# Antibody edits against a NifU N-terminal domain protein

The site on this target posed a mixed chemical problem: a binder had to cover methionine, histidine and tyrosine side chains while accommodating the acidic and basic residues among them. The target was the NIF system FeS cluster assembly NifU N-terminal domain-containing protein from Gammaproteobacteria, and the binder was an antibody Fv. All complexes were modelled, and all binding outcomes were predicted from them rather than measured.

Target sequence: MTGDPYSPMVRQYFVRTSHAGDLPNAVSVALDQQGVHLRLAGTQENGRIQALRFRAWGCPHVIAACECFCDHYEGRPVPELSAFRAGDIMRKLSVPVEKTGRILVLEDAVRSLGRSFCDSSASPSS

Starting design: VH: QVQLVQSGAEVKKPGASVKVSCKASGYTSNSPEIHWVRQAPGQGLEWMGYINMVIGRTKYNEKFRGKATMTSDTSASTAYMELSSLRSDDTAVYYCARKIFLGDGEDYWGQGTTVTVSS VL: DIVMTQSPSTLSASVGDRVTITCKASQDIENELAWYQQKPGKAPKLLISDTSKLASGVPSRFSGSGSGTEFTLTISSLQPDDFATYFCQQEDFFSWTFGQGTKLEIK

Predicted structure:
Amino acid sequence: MTGDPYSPMVRQYFVRTSHAGDLPNAVSVALDQQGVHLRLAGTQENGRIQALRFRAWGCPHVIAACECFCDHYEGRPVPELSAFRAGDIMRKLSVPVEKTGRILVLEDAVRSLGRSFCDSSASPSS
Amino acid sequence: QVQLVQSGAEVKKPGASVKVSCKASGYTSNSPEIHWVRQAPGQGLEWMGYINMVIGRTKYNEKFRGKATMTSDTSASTAYMELSSLRSDDTAVYYCARKIFLGDGEDYWGQGTTVTVSS
Amino acid sequence: DIVMTQSPSTLSASVGDRVTITCKASQDIENELAWYQQKPGKAPKLLISDTSKLASGVPSRFSGSGSGTEFTLTISSLQPDDFATYFCQQEDFFSWTFGQGTKLEIK
């Protein structure tokens, strides 16, 4: 058996990457570790996330996790980014525990994005 | 703390439309989605779709595509579901609901809105 | 799409009985299953999320188990308040699918 087994939800998110791409006038962060290259970008308005986009190179679990995160966090209050946990995504997507390091890259990027929203140099209004 | 309060019962004739509202009190939740669920008399629960009240994204159950239209007014913390071209088999209780995603064991349901379609 | 099938459709039991209700998914849904209780004229009430996580305020006599395609709701010692209809529910990309329901009646 080659490759990782993928749950139905991972397969669906992987082919439906509606949040993949660029986002103009956005705060962005980038990480490259654990075999994952990830750029995460976001905008906020009145303390709520208005848009999230990503570009990622990695396995289908990583791509699905990025899409799942964006799908569920658009509209949420910005402070909730600090409460994002890799384990919640991994349970949702049935990611094998040996792949935890890859999903922790997303967790780190999400928390970094949250901090960047709070910095004055990183907060485009509206 | 979070409550979903729906508009009152409606009686309509076939061919009319109806718009049900769902107001979210104290809405600051981490899950901006409002789902709509139908329950015909004596029947089970049937998911109709959802709307993200903040960004306006919607998804409809195929059965209700073209029949239901979901909208929201973010400033009023209110979601709407409109049914068009009503038929007698649209008679049901319509619920709005919100489910907390990722690790929470909580959801919130409106009290339901009875829509009766009769001649 | 995913079909959720509950069994039995109707269950008669007495106060104090141990009751088990089964929900089968047409394909692997891992742990994405919830259980709801509904009484006549009332909105559904969440009992269990993520297969086994008890919702706030739900008595510990309720428990859930399973994975993949087969899931169970167990009531360890049935109380008068537990006579209701029970639904399993699955979520896929915010889409909800309910089982057809199991009516739990007093014997």
């Amino acid at each position: 058996m080659t490759g990782d087994p993928y749950s139905p939800m991972v397969r669906q998110y992987f082919v439906r990457t509606s949040h993949a791409g660029d986002l103009p006038n956005a705060v962005s962060v980038a990480l490259d570790q654990q075999g994952v290259h990830l750029r995460l970008a976001g905008t906020q308005e009145n303390g709520r996330i208005q848009a999230l986009r990503f570009r990622a190179w990695g396995c289908p679990h990583v791509i699905a996790a990025c899409e799942c995160f964006c799908d569920h966090y658009e509209g949420r209050p910005v402070p909730e980014l600090s409460a994002f946990r890799a384990g919640d995504i991994m349970r949702k997507l049935s990611v094998p525990v040996e792949k935890t390091g890859r999903i922790l890259v997303l967790e780190d990027a999400v928390r970094s994005l949250g901090r960047s929203f709070c910095d004055s140099s990183a907060s485009p209004s509206s | 703390q979070v409550q979903l309060v729906q508009s009152g019962a409606e009686v309509k004739k076939p061919g009319a439309s109806v718009k049900v509202s769902c107001k979210a009190s104290g809405y600051t939740s981490n899950s901006p989605e409002i789902h709509w669920v139908r329950q015909a008399p004596g029947q089970g629960l049937e998911w109709m779709g959802y709307i993200n009240m903040v960004i306006g994204r919607t998804k409809y159950n195929e059965k209700f595509r073209g029949k239901a239209t979901m909208t929201s007014d973010t400033s009023a913390s209110t979601a709407y579901m409109e049914l068009s071209s009503l038929r007698s088999d649209d008679t049901a209780v319509y619920y709005c609901a919100r489910k907390i995603f990722l690790g929470d064991g909580e959801d919130y349901w409106g009290q339901g809105t009875t829509v009766t379609v009769s001649s | 799409d995913i079909v959720m099938t509950q069994s039995p459709s109707t269950l008669s039991a007495s106060v104090g009985d141990r009751v088990t209700i089964t929900c089968k998914a047409s394909q692997d849904i891992e742990n994405e299953l919830a259980w709801y209780q509904q009484k006549p004229g009332k909105a559904p009430k969440l009992l269990i999320s993520d297969t086994s996580k008890l919702a706030s305020g739900v008595p510990s006599r309720f428990s859930g188990s399973g994975s993949g395609t087969e899931f169970t709701l167990t009531i360890s010692s049935l109380q008068p308040d537990d006579f209701a209809t029970y639904f399993c529910q699955q979520e896929d990309f915010f889409s909800w699918t309910f089982g057809q329901g199991t009516k739990l009646e007093i014997k």

Numbering runs sequentially along each chain and follows no antibody scheme. Binder residues carry a VH or VL label, and unlabelled residues belong to the target.

## 1. VH P32N

VH P32, in CDR-H1, rested against G75 in a target loop. Replacing it with asparagine greatly weakened predicted affinity. The candidate could not be placed reliably on the target, so its contacts were unknown. Proline may have held CDR-H1 in a shape that fitted against the glycine.

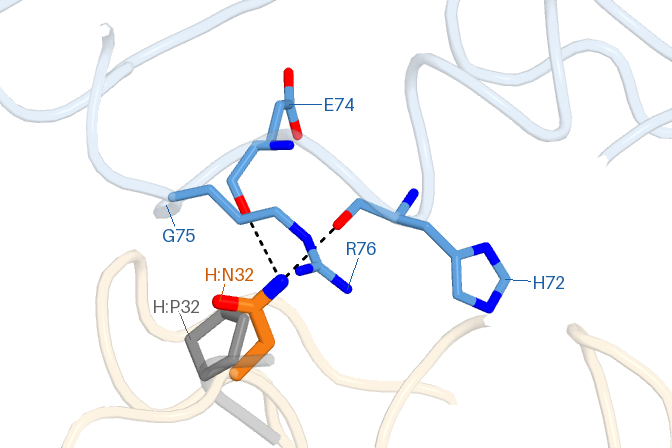
VH P32N near H72, E74, G75 and R76, with the old side chain gray, the new one orange and target residues blue. In every panel, a dashed line is a polar contact in that particular model; the description keeps to bonds found in a majority of the models.

## 2. VL E30D

VL E30, in CDR-L1, lay against S7 and hydrogen-bonded to S94. For the shorter aspartate, the model expected binding to rise, and the edit was carried forward.

The bond to S94 survived, while the S7 contact, the VH N30 backbone bond to R76 and the packing of VL E32 against K92 were lost. A shorter acid may have reached the serine at less cost in flexibility, though the contacts alone did not explain the gain.

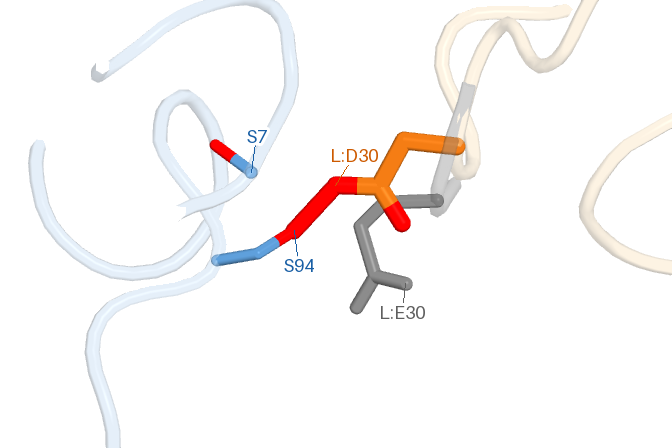
VL E30D with target residues S7 and S94.

## 3. VH G103S and VL F93V

VH G103, in CDR-H3, had no lasting target contact, while VL F93, in CDR-L3, lay against Q12, Y13 and R16. Predicted affinity for the variant with serine and valine in their places went up sharply, and both edits were kept.

VH S103 also lacked a steady partner. VL V93 sat against M9, Q12 and Y13, and VH F101 picked up C68. The compact valine may have fitted this helix better, or serine may have restrained CDR-H3, but neither edit was tried alone.

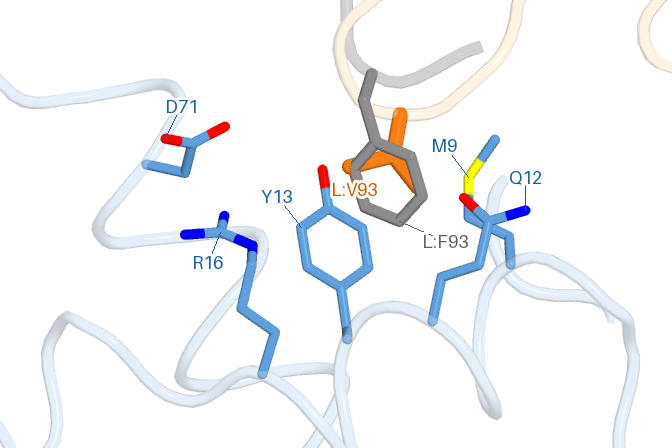
VL F93V with M9, Q12, Y13, R16 and D71.

## 4. VH F101S and VL V93N

This candidate made two hydrophobic residues polar: VH F101, which reached from CDR-H3 to C68, H72, Y73, R76 and K92, and VL V93, which met M9, Q12 and Y13. Its predicted recognition of the target was far poorer than that of the best design so far.

VH S101 only grazed R76, and VL N93 only grazed Y13, R16 and D71. VH L102 gained H72, while VL D30 lost a contact with P8. Lost nonpolar packing was the likely cause, with each edit's share unknown.

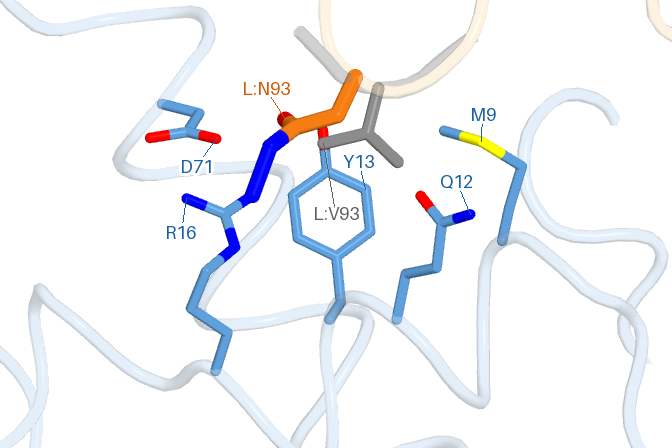
VL V93N with M9, Q12, Y13, R16 and D71.

## 5. VH E33K

VH E33, in CDR-H1, made only faint contact with D71 and H72. Reversing its charge with lysine left predicted affinity about as it was, and the edit was not kept.

The lysine formed a salt bridge with D71, but VH R57 lost its own salt bridge and hydrogen bond to that residue, bonding to H19 and approaching the like-charged R53. One cation seemed to have displaced another for no net gain.

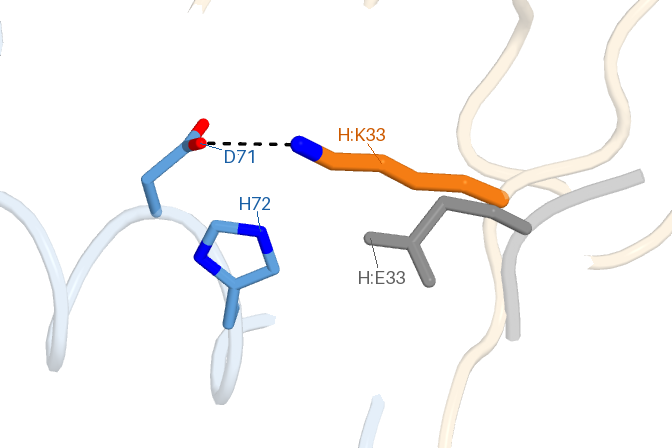
VH E33K with D71 and H72.

## 6. VH F101L

Leucine replaced the VH F101 ring that lay among C68, H72, Y73, R76 and K92. For this edit, the model expected binding to fall.

The leucine met E80 instead, while VH L102 lost D88 and VL D30 lost P8. Hydrophobicity alone was apparently not enough, and the flat ring probably suited the target's histidine and tyrosine better than a branched chain did.

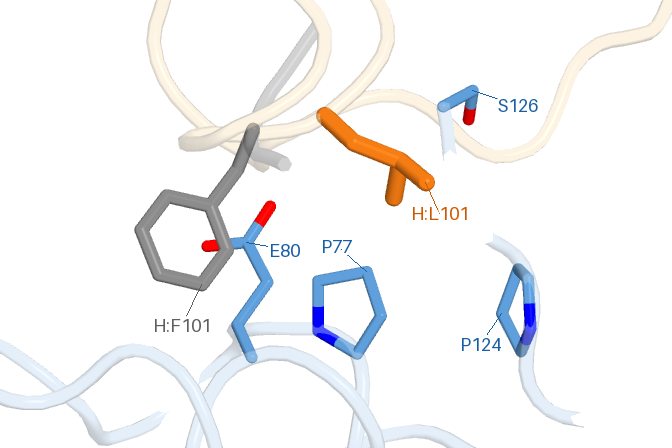
VH F101L with P77, E80, P124 and S126, the old binder overlaid on the new pose.

## 7. VH F101D and VL E91F

Aspartate replaced VH F101 in its patch around H72 and Y73, and phenylalanine replaced VL E91, a CDR-L3 residue that brushed M9 and K92. Predicted affinity for this variant went down steeply.

VH D101 kept only a faint contact with R76, and VL F91 one with M9. The VH L102 contact with D88 and the VL D30 contact with P8 disappeared again. The added ring apparently could not make up for the removed one, although the two effects were not separated.

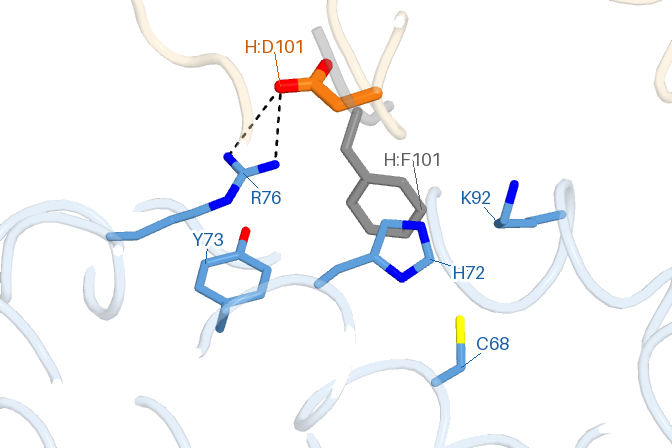
VH F101D with C68, H72, Y73, R76 and K92.

## 8. VH S31P and VH V54L

VH S31, in CDR-H1, skimmed R76, and VH V54, in CDR-H2, sat against R48 and G75. In the variant with proline and leucine there, predicted recognition was much poorer than in the best design so far.

No dependable complex emerged. Proline may have distorted CDR-H1, or leucine may have crowded the surface at G75, and either could have accounted for the result.

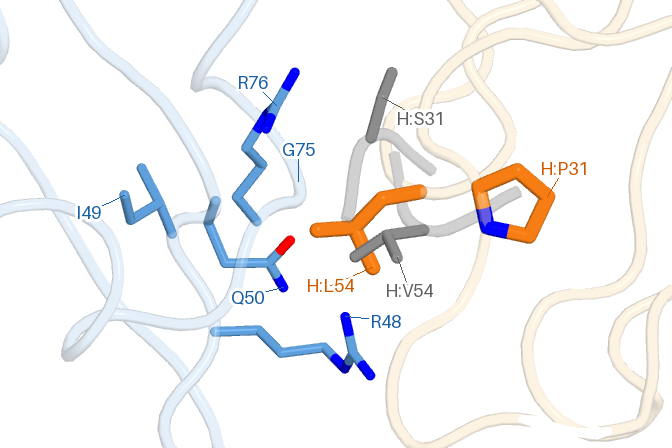
VH V54L and VH S31P with R48, I49, Q50, G75 and R76.

## 9. VH F101Y

Tyrosine added only a hydroxyl to VH F101, the ring in contact with C68, H72, Y73, R76 and K92. The edit severely weakened predicted affinity.

The model found no convincing placement for the binder. A plausible reading was that the tip of the ring had neither room nor a hydrogen-bond partner for a hydroxyl.

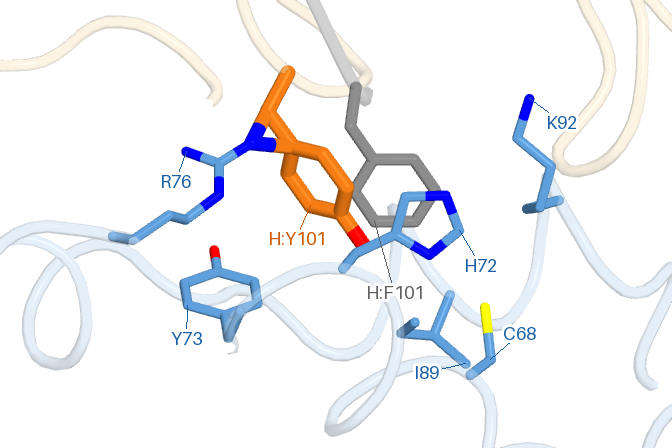
VH F101Y with C68, H72, Y73, R76, I89 and K92.

## 10. VH F101Y and VH L102Y

Tyrosines replaced both VH F101, in the patch around H72 and Y73, and VH L102, which leaned on D88 and K92. For this pair, the model expected binding to fall heavily.

The binding geometry was again uncertain. Since VH F101Y alone had caused a large predicted loss, the candidate said little about VH L102Y.

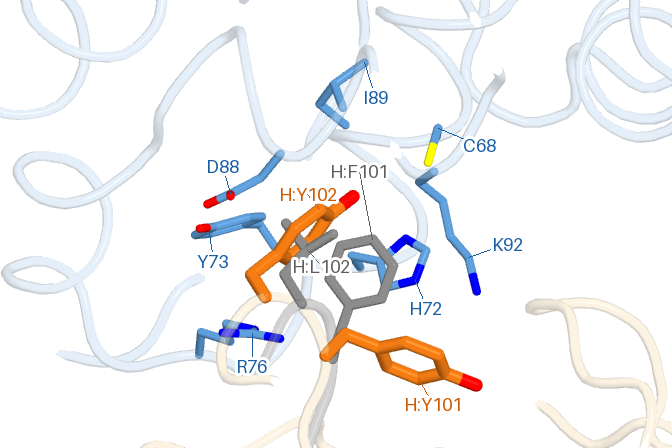
VH F101Y and VH L102Y with C68, H72, Y73, R76, D88, I89 and K92.

## 11. VH S29I

VH S29, in CDR-H1, lightly touched P77 and E80. Predicted affinity for the isoleucine variant stayed about the same, so serine remained.

VH I29 just reached R48, and neighbouring VH N30 gained a contact with E80. The position probably lay too near the rim for a larger hydrophobic group to be buried.

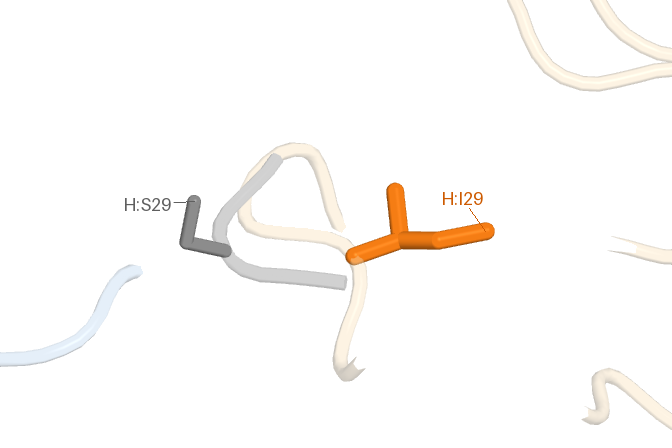
VH S29I, with the old binder overlaid on the new pose and no target residue near enough to draw.

## 12. VH S29R

Arginine replaced the same serine, which had only brushed P77 and E80. In this variant, predicted recognition was roughly equal to that of the best design so far, and the edit was not adopted.

VH R29 made a backbone hydrogen bond to R48 but no salt bridge with E80, suggesting that its charge went unused.

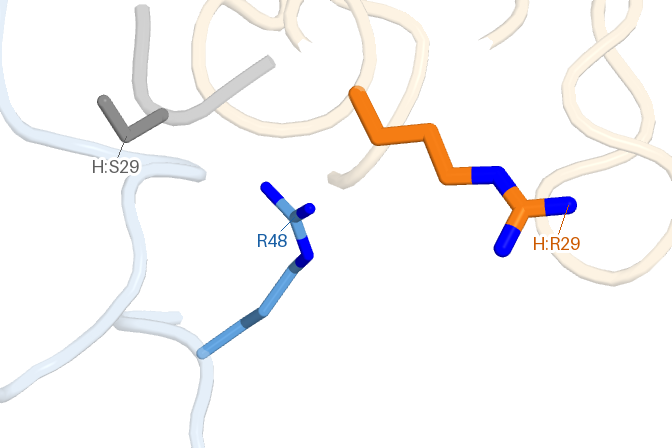
VH S29R with R48, the old binder overlaid on the new pose.

## 13. VL F94N

VL F94, in CDR-L3, lay against R16 and D71. Changing it to asparagine left predicted affinity essentially unchanged, and phenylalanine stayed.

VL N94 hydrogen-bonded to D71, and VH N30 regained its backbone bond to R76. On this charged patch, polar bonding seemed a fair exchange for ring packing.

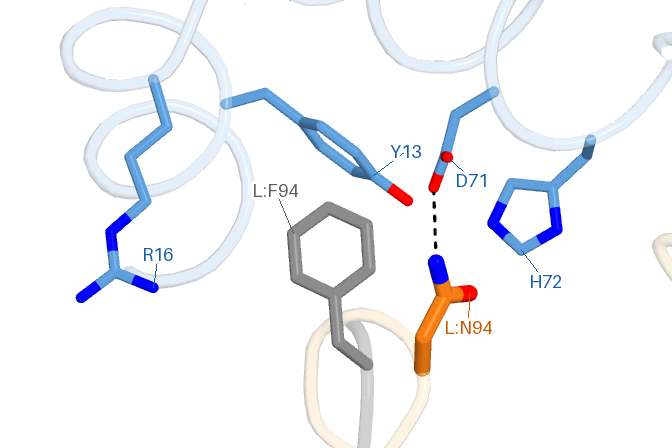
VL F94N with Y13, R16, D71 and H72.

## 14. VH E106L

VH E106, in CDR-H3, had no persistent contact with the target. For leucine there, the model expected binding to rise, and this candidate became the best design so far.

The leucine had no steady partner either, but other contacts shifted. VH N30 gained its backbone bond to R76, and VH L102 moved its packing from D88 and K92 to H72. VH F101 lost C68, and VH K99 came near the like-charged K92. These mixed changes gave no clear explanation, though removing the acid may have reshaped the loop.

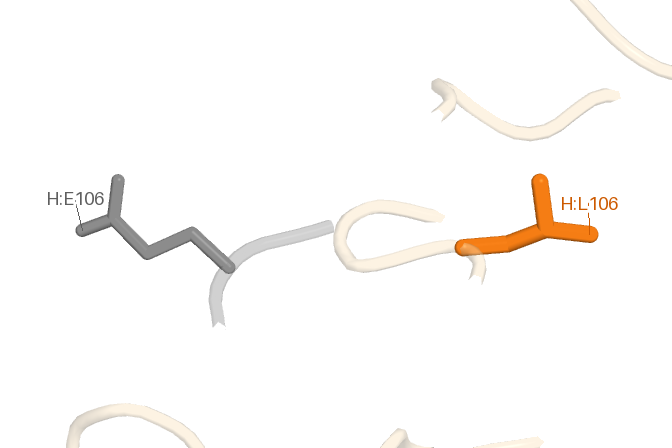
VH E106L, with the old binder overlaid on the new pose and no target residue near enough to draw.

## 15. VL V93G

VL V93 now sat against Q12 and Y13 and made a backbone hydrogen bond to Q12. Predicted affinity for the glycine variant went down by a wide margin.

VL G93 scarcely reached M9 and Q12. VH F101 lost H72 and Y73, the backbone bond to R76 passed from VH N30 to VH I100, and VH L102 gained D88 and I89. Valine had probably both covered the helix and steadied CDR-L3, helping to seat the heavy chain as well.

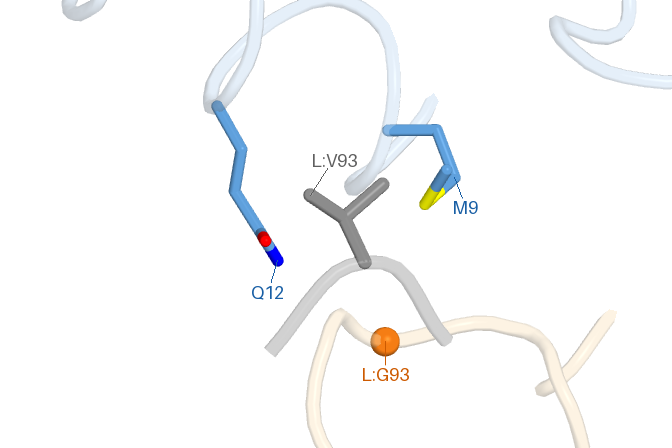
VL V93G with M9 and Q12, the old binder overlaid on the new pose.

## 16. VH S29E

In the best design so far, VH S29 made only glancing contact with R48. In the glutamate variant, predicted recognition was about equal, and serine was retained.

The acid likewise only skimmed R48 and formed no salt bridge, consistent with an exposed position where the side chain mattered little.

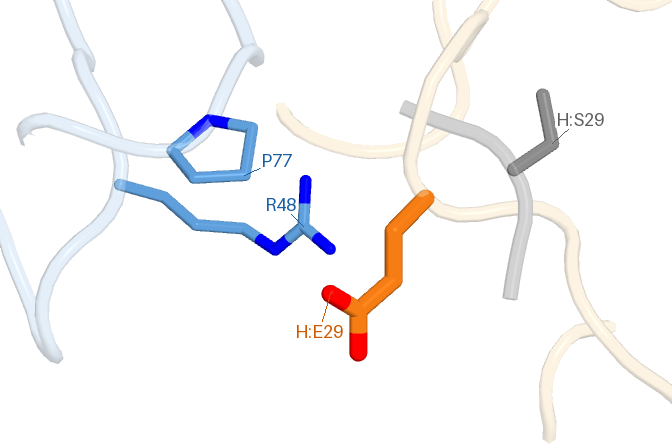
VH S29E with R48 and P77.

## The resulting design

Candidate 14 was the overall best. It carried VL E30D, VL F93V, VH G103S and VH E106L, and was predicted to bind far better than the starting design, with a confidently modelled interface.

Final sequence: VH: QVQLVQSGAEVKKPGASVKVSCKASGYTSNSPEIHWVRQAPGQGLEWMGYINMVIGRTKYNEKFRGKATMTSDTSASTAYMELSSLRSDDTAVYYCARKIFLSDGLDYWGQGTTVTVSS VL: DIVMTQSPSTLSASVGDRVTITCKASQDIDNELAWYQQKPGKAPKLLISDTSKLASGVPSRFSGSGSGTEFTLTISSLQPDDFATYFCQQEDVFSWTFGQGTKLEIK

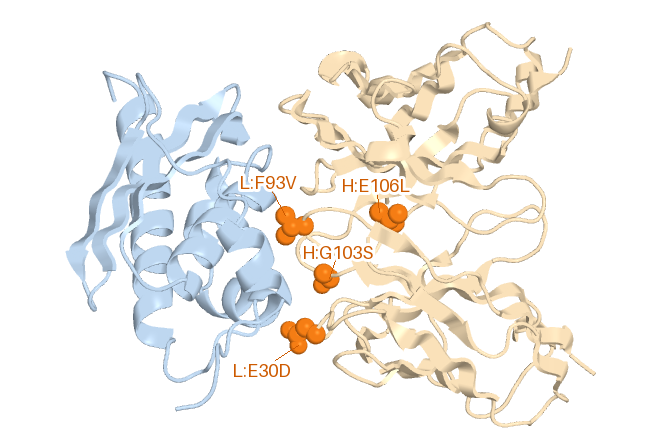
The whole final complex, with the target pale blue, the binder pale orange and side chains that differ from the start as orange spheres.

## What this target wanted from a binder

The predictions favored two hydrophobic anchors. One was phenylalanine at VH 101, against H72, Y73 and R76, where even leucine and tyrosine fared worse. The other was a compact nonpolar residue, valine, at VL 93, against Q12 and Y13. They also favored aspartate over glutamate at VL 30, beside S94, and leucine over glutamate at VH 106, probably for an indirect reason.

Around the anchors, the final model paired opposite charges: VH R57 with D71 and E74, and VH D104, VL E32 and VL E91 with K92. VH P32, VH V54 and VH I55 covered the loop at E74 and G75. VH 29 tolerated hydrophobic, basic and acidic side chains, and VL 94 accepted either a ring or an amide.

The predictions argued against replacing the VH 101 ring, stripping the side chain from VL 93, exchanging VH P32 for asparagine, or combining VH S31P with VH V54L. They offered no benefit for an extra cation competing for D71.